A protein surface that mixes small hydrocarbon side chains with charged groups and exposed backbone poses an awkward chemical problem. A binder has to displace water from the nonpolar parts while leaving any polar group it covers with a partner. The site in this case, formed from helices, loops and strands of a DUF806 family protein from Lactiplantibacillus, was such a surface.

The target sequence, which may represent one domain of the protein, was: MTPASKVVALLKANTATLVNIDSSNIHAYKIADSDWVDNAPIILVTEIDVDTYIYGNGVAVKAYDEIQIQFYYPADYDQDMNAIEESLKVVMSKNGYHFFSIGGHAITPDTQNIIQTIKFRKSN

The starting design, a minibinder of 63 residues, was: SEELEQAMARYLAAKPDYQKLPAPNMSPEEREQTARNFYAALEELLELAEEEEEEEEEEEHHQ

Modelled complex:
């Protein structure tokens, strides 16, 4: 199972902990045209850098799994985006993923969504 | 850990009441208290989950 698919699976297994995230709105790599909704958050999971190795004294030293999670909210979303994002951080932290980058909320260029990006890292 | 499990339980107990907001039959003060209880539980849970993850990482590094 790929790193992004593993993260989608763990998020779907923990929707009781997540705030306002429906399992049907969690996707890996792409959001198919038929999967877009305009009334709920959509979660997109992608990989950033999955096989980073550092050699010391001829021995490979740990690789990270780096995961990008993008939150797509309706442009007129009126619920607490921070609660949604913090609940996801809880699930990720309990599974060994530590966030290291938060992009901030911004309107997409086509003005259809508010986007937030959080990047996570897990040591292998 | 026991502390993390207790924080998760408090969070899961507070979450349904938070999800019912703005609950029009509830007073403004009760709505605010419900939201504060939820956010306090979520913040505590997140802090403990991050602390436990950091402790595991440090132990692996020192082992």
């Amino acid at each position: 199972m790929t790193p992004a698919s593993k993260v989608v699976a763990l998020l779907k297994a923990n929707t009781a902990t997540l705030v306002n995230i429906d399992s049907s709105n969690i996707h890996a790599y792409k959001i198919a045209d038929s999967d877009w909704v305009d009334n709920a958050p959509i979660i997109l999971v992608t990989e950033i850098d999955v096989d980073t190795y550092i050699y010391g004294n001829g021995v490979a030293v740990k690789a990270y799994d780096e995961i990008q999670i993008q939150f797509y909210y309706p442009a007129d979303y009126d619920q607490d985006m921070n609660a949604i994002e913090e609940s996801l951080k809880v699930v990720m932290s309990k599974n060994g993923y530590h966030f290291f980058s938060i992009g901030g909320h911004a309107i997409t260029p086509d003005t259809q969504n508010i986007i937030q990006t959080i990047k996570f890292r897990k040591s292998n | 850990s026991e502390e993390l499990e207790q924080a998760m339980a408090r969070y899961l107990a507070a979450k349904p009441d938070y999800q019912k907001l703005p609950a029009p039959n509830m007073s403004p003060e009760e709505r605010e208290q419900t939201a504060r209880n939820f956010y306090a539980a979520l913040e505590e849970l997140l802090e403990l989950a991050e602390e436990e993850e950091e402790e595991e990482e440090e132990e692996e590094h020192h082992q």

The structures described here were computed, and so was every gain or loss of binding; none was checked by experiment.

In the starting model, the binder's first helix laid M8, Y11 and K15 along the target segment from A16 to V19, with M8 also reaching target K94. On the second helix, F38 met target V19, Y39 hydrogen-bonded to target D80, and L42, L45 and L46 rested on the target helix bearing A83, E86, K89 and V90. Farther along, binder E53 lay against target G96. A script chose the mutations, making each mutant from the best design up to that point, here called the baseline.

The first mutant carried L46Q, in the binder's second helix, and its predicted affinity was much lower. The leucine had lain against target E86, K89 and V90, whereas the mutant could not be placed on the target with confidence. Glutamate and lysine have hydrocarbon stems beneath their charged tips, and together with a valine these can form a nonpolar patch, which an amide probably suited poorly.

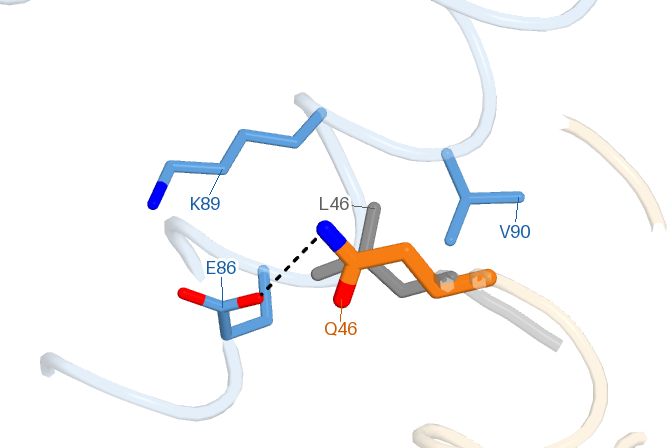
L46Q beside target E86, K89 and V90, with the old side chain in gray, the new one in orange and target residues in blue. In every panel, a dashed line is a polar contact in that particular model; the discussion ignores those that don't recur across predictions.

L4A, near the start of the first helix, was computed to be strongly unfavorable. Binder L4 had only grazed target K94, yet shortening it left no reliable bound arrangement. So slight a contact does not explain so large an effect.

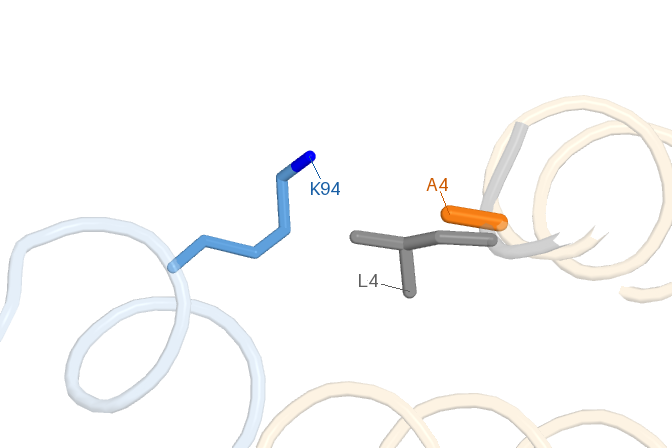
L4A near target K94, with the mutant laid onto the baseline pose.

With L42K, predicted binding was sharply reduced. This leucine of the second helix had covered target A83 and E86, and with lysine the complex became uncertain. A positive charge near a glutamate can be attractive, but any such benefit was apparently outweighed by the loss of a branched nonpolar side chain and the cost of drawing a charge out of water.

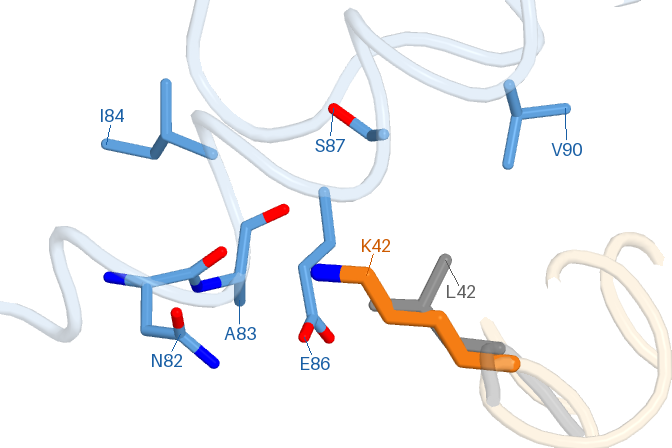
L42K superimposed on the baseline pose, among target N82, A83, I84, E86, S87 and V90.

A mutant combining K15H and E54K was predicted to bind far worse. Binder K15 had hydrogen-bonded to the backbone of target A16 and L18 while resting against V19, and binder E54 had only brushed target H98. No dependable pose emerged for the mutant. Histidine may have been too short to reach the same backbone groups, although the charge reversal at position 54 could also have contributed.

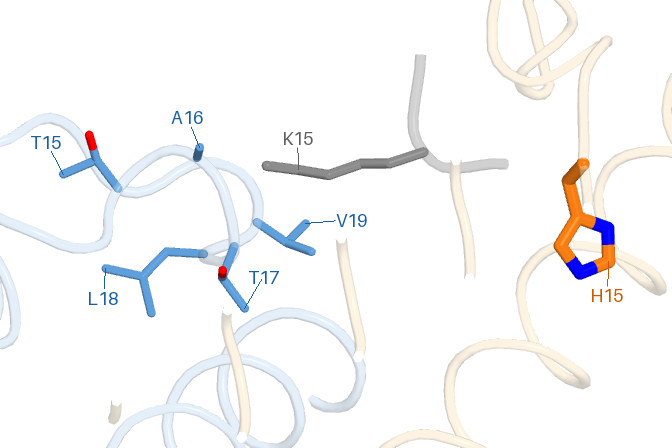
K15H overlaid on the baseline pose, next to target T15 through V19.

Y18F and L45I together lowered predicted affinity greatly. Binder Y18 had been at the fringe of target V19, D80 and A83, and binder L45 had sat against target V90; afterward, the binder's placement was in doubt. Both substitutions look conservative, but one removed a hydroxyl and the other moved a branch next to the backbone, where helices accommodate it less well. Their effects could not be separated.

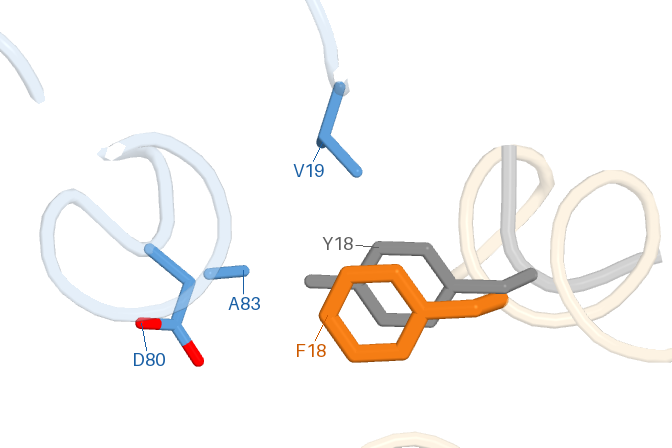
Y18F with target V19, D80 and A83.

The pair K15R and L45M was computed to be highly unfavorable. The baseline had the lysine's bonds to the backbone of target A16 and L18 and the leucine's contact with target V90, but the mutant gave no trustworthy interface to compare with them. Arginine kept the charge and methionine the nonpolar character, which suggested that shape mattered at one or both positions.

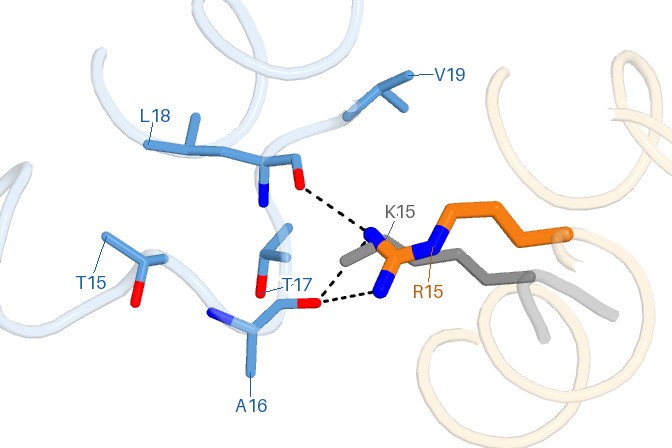
K15R alongside target T15, A16, T17, L18 and V19.

M8T, in the first helix, reduced predicted binding, though less severely than the preceding mutations. The methionine had spanned target T17 and K94. Threonine gave up that packing and formed a hydrogen bond to K94, while binder L4 settled against the same lysine. A bond to a flexible, well-hydrated amine was probably poor compensation for the surface that the longer side chain had covered.

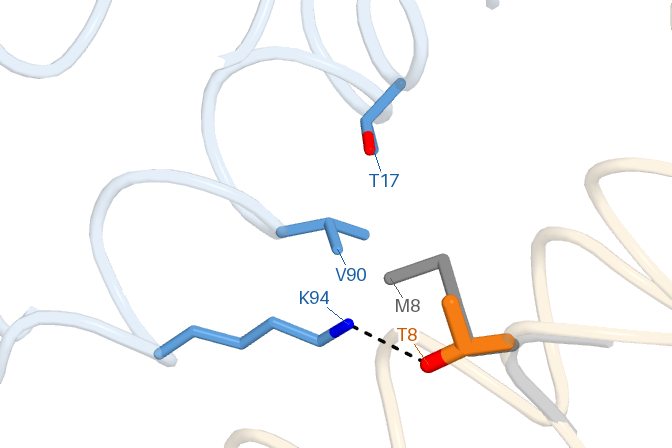
M8T with target T17, V90 and K94.

The F38R mutant was predicted to bind much worse. The phenylalanine, on the binder's second helix, had leaned on target V19, and with arginine no convincing complex was found. A valine side chain offers nothing to a charged guanidinium group, and the ring may also have helped hold the binder's helices together.

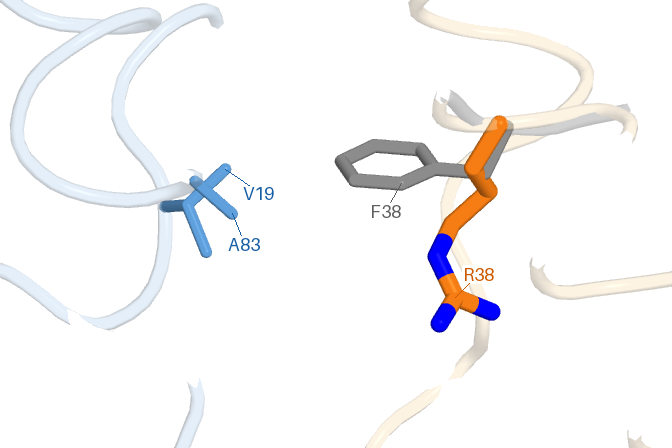
F38R placed on the baseline pose, near target V19 and A83.

When Q19M and Y39H were introduced together, predicted binding was improved. Binder Q19 had scarcely reached target N20, whereas the methionine lay against target V19. At binder position 39, histidine retained a hydrogen bond to target D80 without the tyrosine's packing, and binder Y18 gained its own bond to that aspartate. Added nonpolar cover for the valine and a better arrangement of donors around the carboxylate were both plausible causes, and neither mutation was tested alone. Both were carried forward in the new baseline.

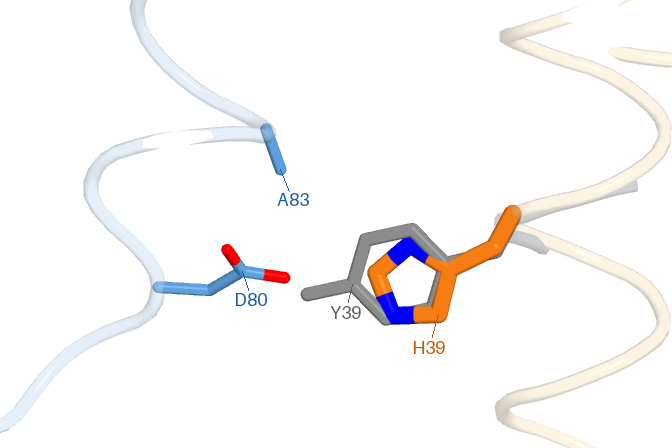
Y39H with target D80 and A83.

On that background, H39D with E53Q gave a much lower predicted affinity. Binder H39 had bonded to target D80, and binder E53 had rested on target G96 and H98; the mutant had no well-defined binding mode. Aspartate at position 39 would set one carboxylate against another, a likely source of repulsion, although the share due to E53Q was unknown.

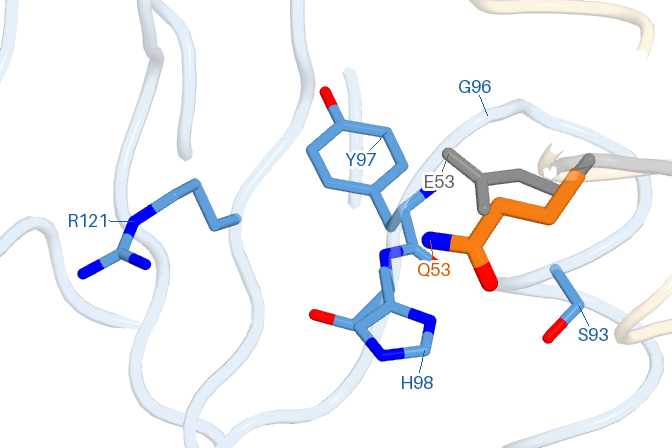
E53Q laid onto the baseline pose, with target S93, G96, Y97, H98 and R121.

Predicted binding was greatly reduced by K15N combined with E57M. In the baseline, binder K15 bonded to the backbone of target A16 and L18, and binder E57 to target S123. The mutant could not be positioned reliably. Asparagine has much less reach than lysine, and methionine is a poor hydrogen-bond partner, so polar anchoring may have weakened on both helices.

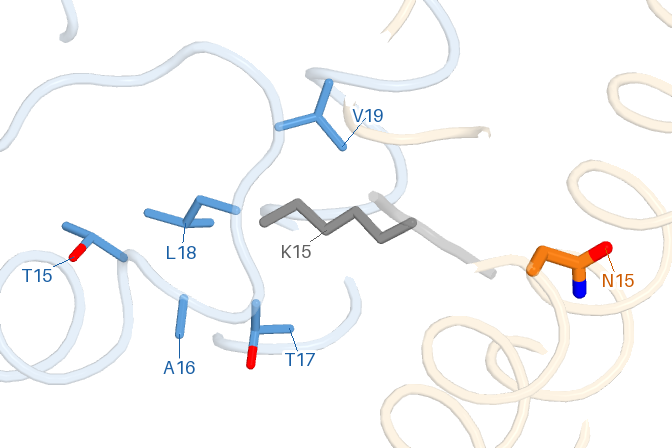
K15N superimposed on the baseline pose, beside target T15 through V19.

The mutant bearing Y18Q and E60D was predicted to bind far worse than the baseline. Binder Y18 had been hydrogen-bonded to target D80, while E60, near the binder's C terminus, had made no persistent contact. The new complex was too uncertain to interpret. The old contacts made loss of the tyrosine the likelier cause, since glutamine is shorter and more flexible, but the pairing left this unproven.

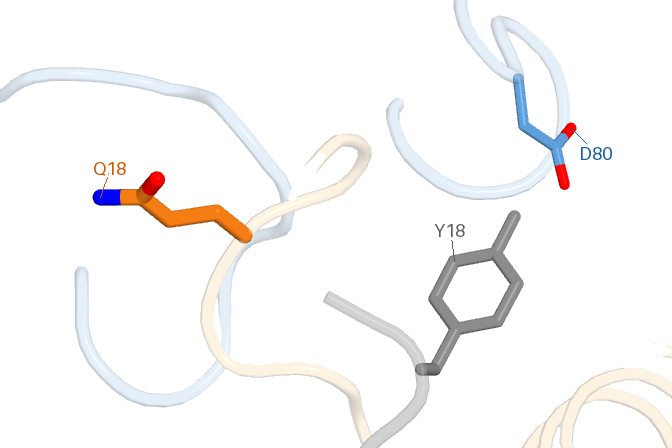
Y18Q and target D80, with the mutant overlaid on the baseline pose.

L42V together with E57A was computed to be very unfavorable. The leucine had contacted target A83 and E86 and the glutamate had bonded to target S123, but with both shortened, no secure pose remained. Valine is nonpolar, yet it reaches less far than leucine and is less suited to a helix, and an alanine side chain cannot hydrogen-bond. Either loss could have mattered.

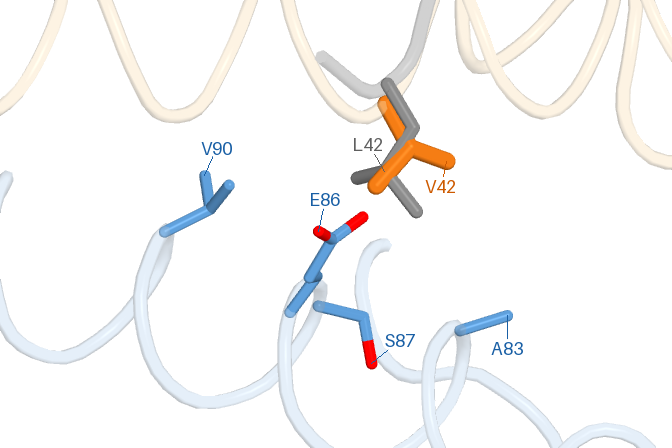
L42V placed on the baseline pose, facing target A83, E86, S87 and V90.

The single mutation L45A lowered predicted affinity steeply. Binder L45 had pressed against target V90, and the alanine mutant lacked a credible bound structure. Because alanine favors helices, lost nonpolar bulk was a more likely explanation than a disrupted helix: a methyl group probably could not fill the space the leucine had occupied.

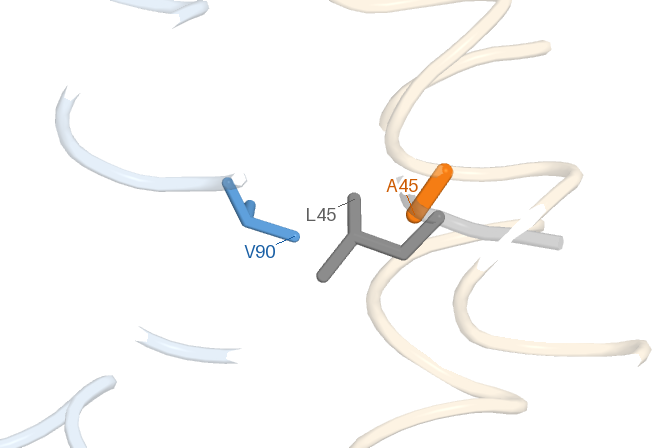
L45A opposite target V90.

With L46I and E57Q, the binder was predicted to bind much worse. Its L46 had covered target E86, K89 and V90, and its E57 had bonded to target S123; where the replacements lay could not be established. Both mutations roughly preserved size, pointing to altered branching at position 46, lost charge at position 57, or both.

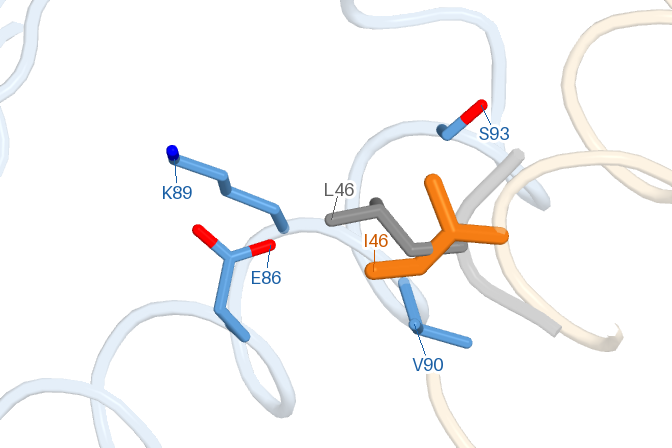
L46I with target E86, K89, V90 and S93.

E53L, in the second helix, improved predicted binding greatly. The glutamate had lain against target G96 and H98, and leucine kept those contacts while extending to target S93. Binder E57 meanwhile gave up its bond to target S123 and came to rest on H98. Glycine leaves room for a neighbor to approach closely, and the glutamate had covered this patch without forming a hydrogen bond there. Leucine could plausibly cover it more fully without the cost of dehydrating a charge. E53L joined Q19M and Y39H in the baseline.

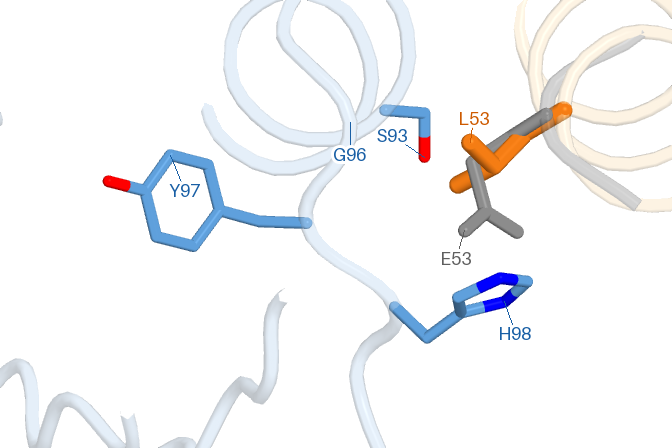
E53L with target S93, G96, Y97 and H98.

Against this baseline, M8Q with L46I had a far lower predicted affinity. Glutamine replaced the methionine's packing against target T17 and K94 with hydrogen bonds to the same residues, and isoleucine still touched target E86, K89 and V90. As with M8T, trading nonpolar contact for hydrogen bonding accompanied a loss. L46I had also appeared in an earlier unfavorable pair, however, and it may have fitted less well despite keeping the same neighbors.

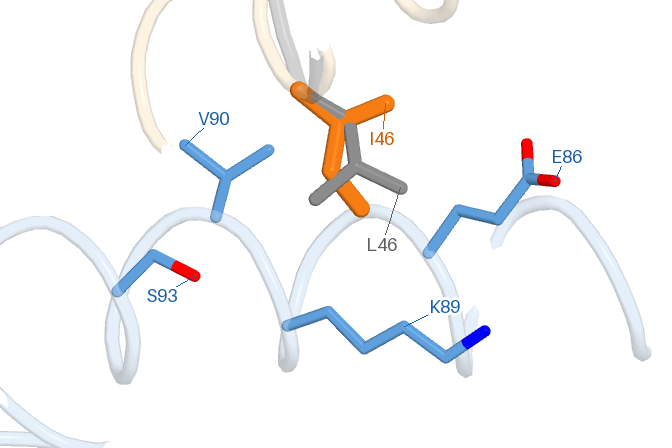
L46I against target E86, K89, V90 and S93.

The combination of L12F and L53Q was computed to be strongly unfavorable. Binder L12 had hardly touched target A16, whereas phenylalanine lay against A16 and T17. Glutamine at position 53 kept contact with target H98 but lost S93 and G96. In addition, binder M8 no longer packed against target T17 and K94, nor binder E57 against target H98. The amide probably undid what the leucine had provided, and the new ring may have crowded out the methionine.

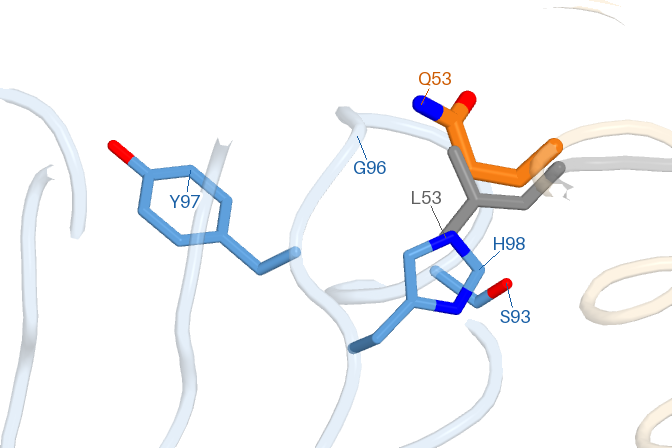
L53Q with target S93, G96, Y97 and H98.

The best design overall therefore carried Q19M, Y39H and E53L, and its sequence was: SEELEQAMARYLAAKPDYMKLPAPNMSPEEREQTARNFHAALEELLELAEEELEEEEEEEHHQ

It was predicted to bind far better than the starting design, and its interface was modelled with confidence. In that model, binder L42 also reached target S87, binder E50 rested on target F99, and binder E57 both touched and hydrogen-bonded to target H98. Binder F38 was no longer among the main contacts, and binder E43 lay close to the like charge of target E86, a possible repulsion that no mutant examined.

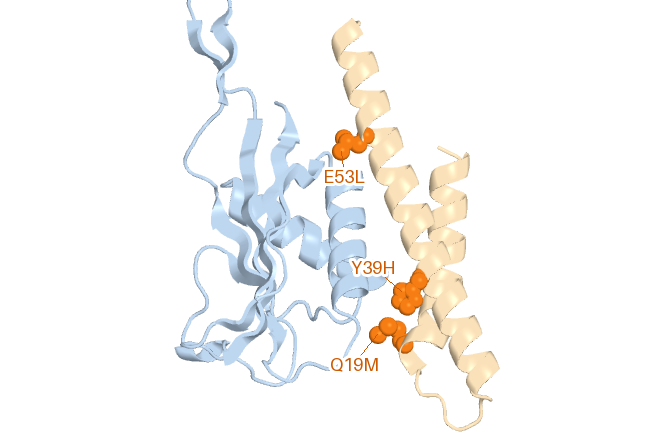
The final complex, with the target in pale blue, the binder in pale orange and the side chains changed by Q19M, Y39H and E53L as orange spheres.

Taken together, the predictions favored a binder that presented a ridge of leucines, at positions 42, 45, 46 and 53, to the target surface running from A83 past V90 to G96 and H98. They favored methionine at binder position 8, across target T17 and K94, and retention of binder L4 and F38, although the contacts did not fully explain the need for those residues. The preferred polar groups had definite partners: binder K15 for the backbone of target A16 and L18, binder Y18 and H39 for target D80, and binder E57 for target H98. Support for these, and for binder M19 against target V19, came only from paired mutations and was less certain. The predictions argued against polar, charged or shortened side chains on the leucine ridge and against exchanging the packing at position 8 for hydrogen bonds. More tentatively, they disfavored valine or isoleucine on the ridge, any of the tested replacements for binder K15, and an acidic side chain facing target D80.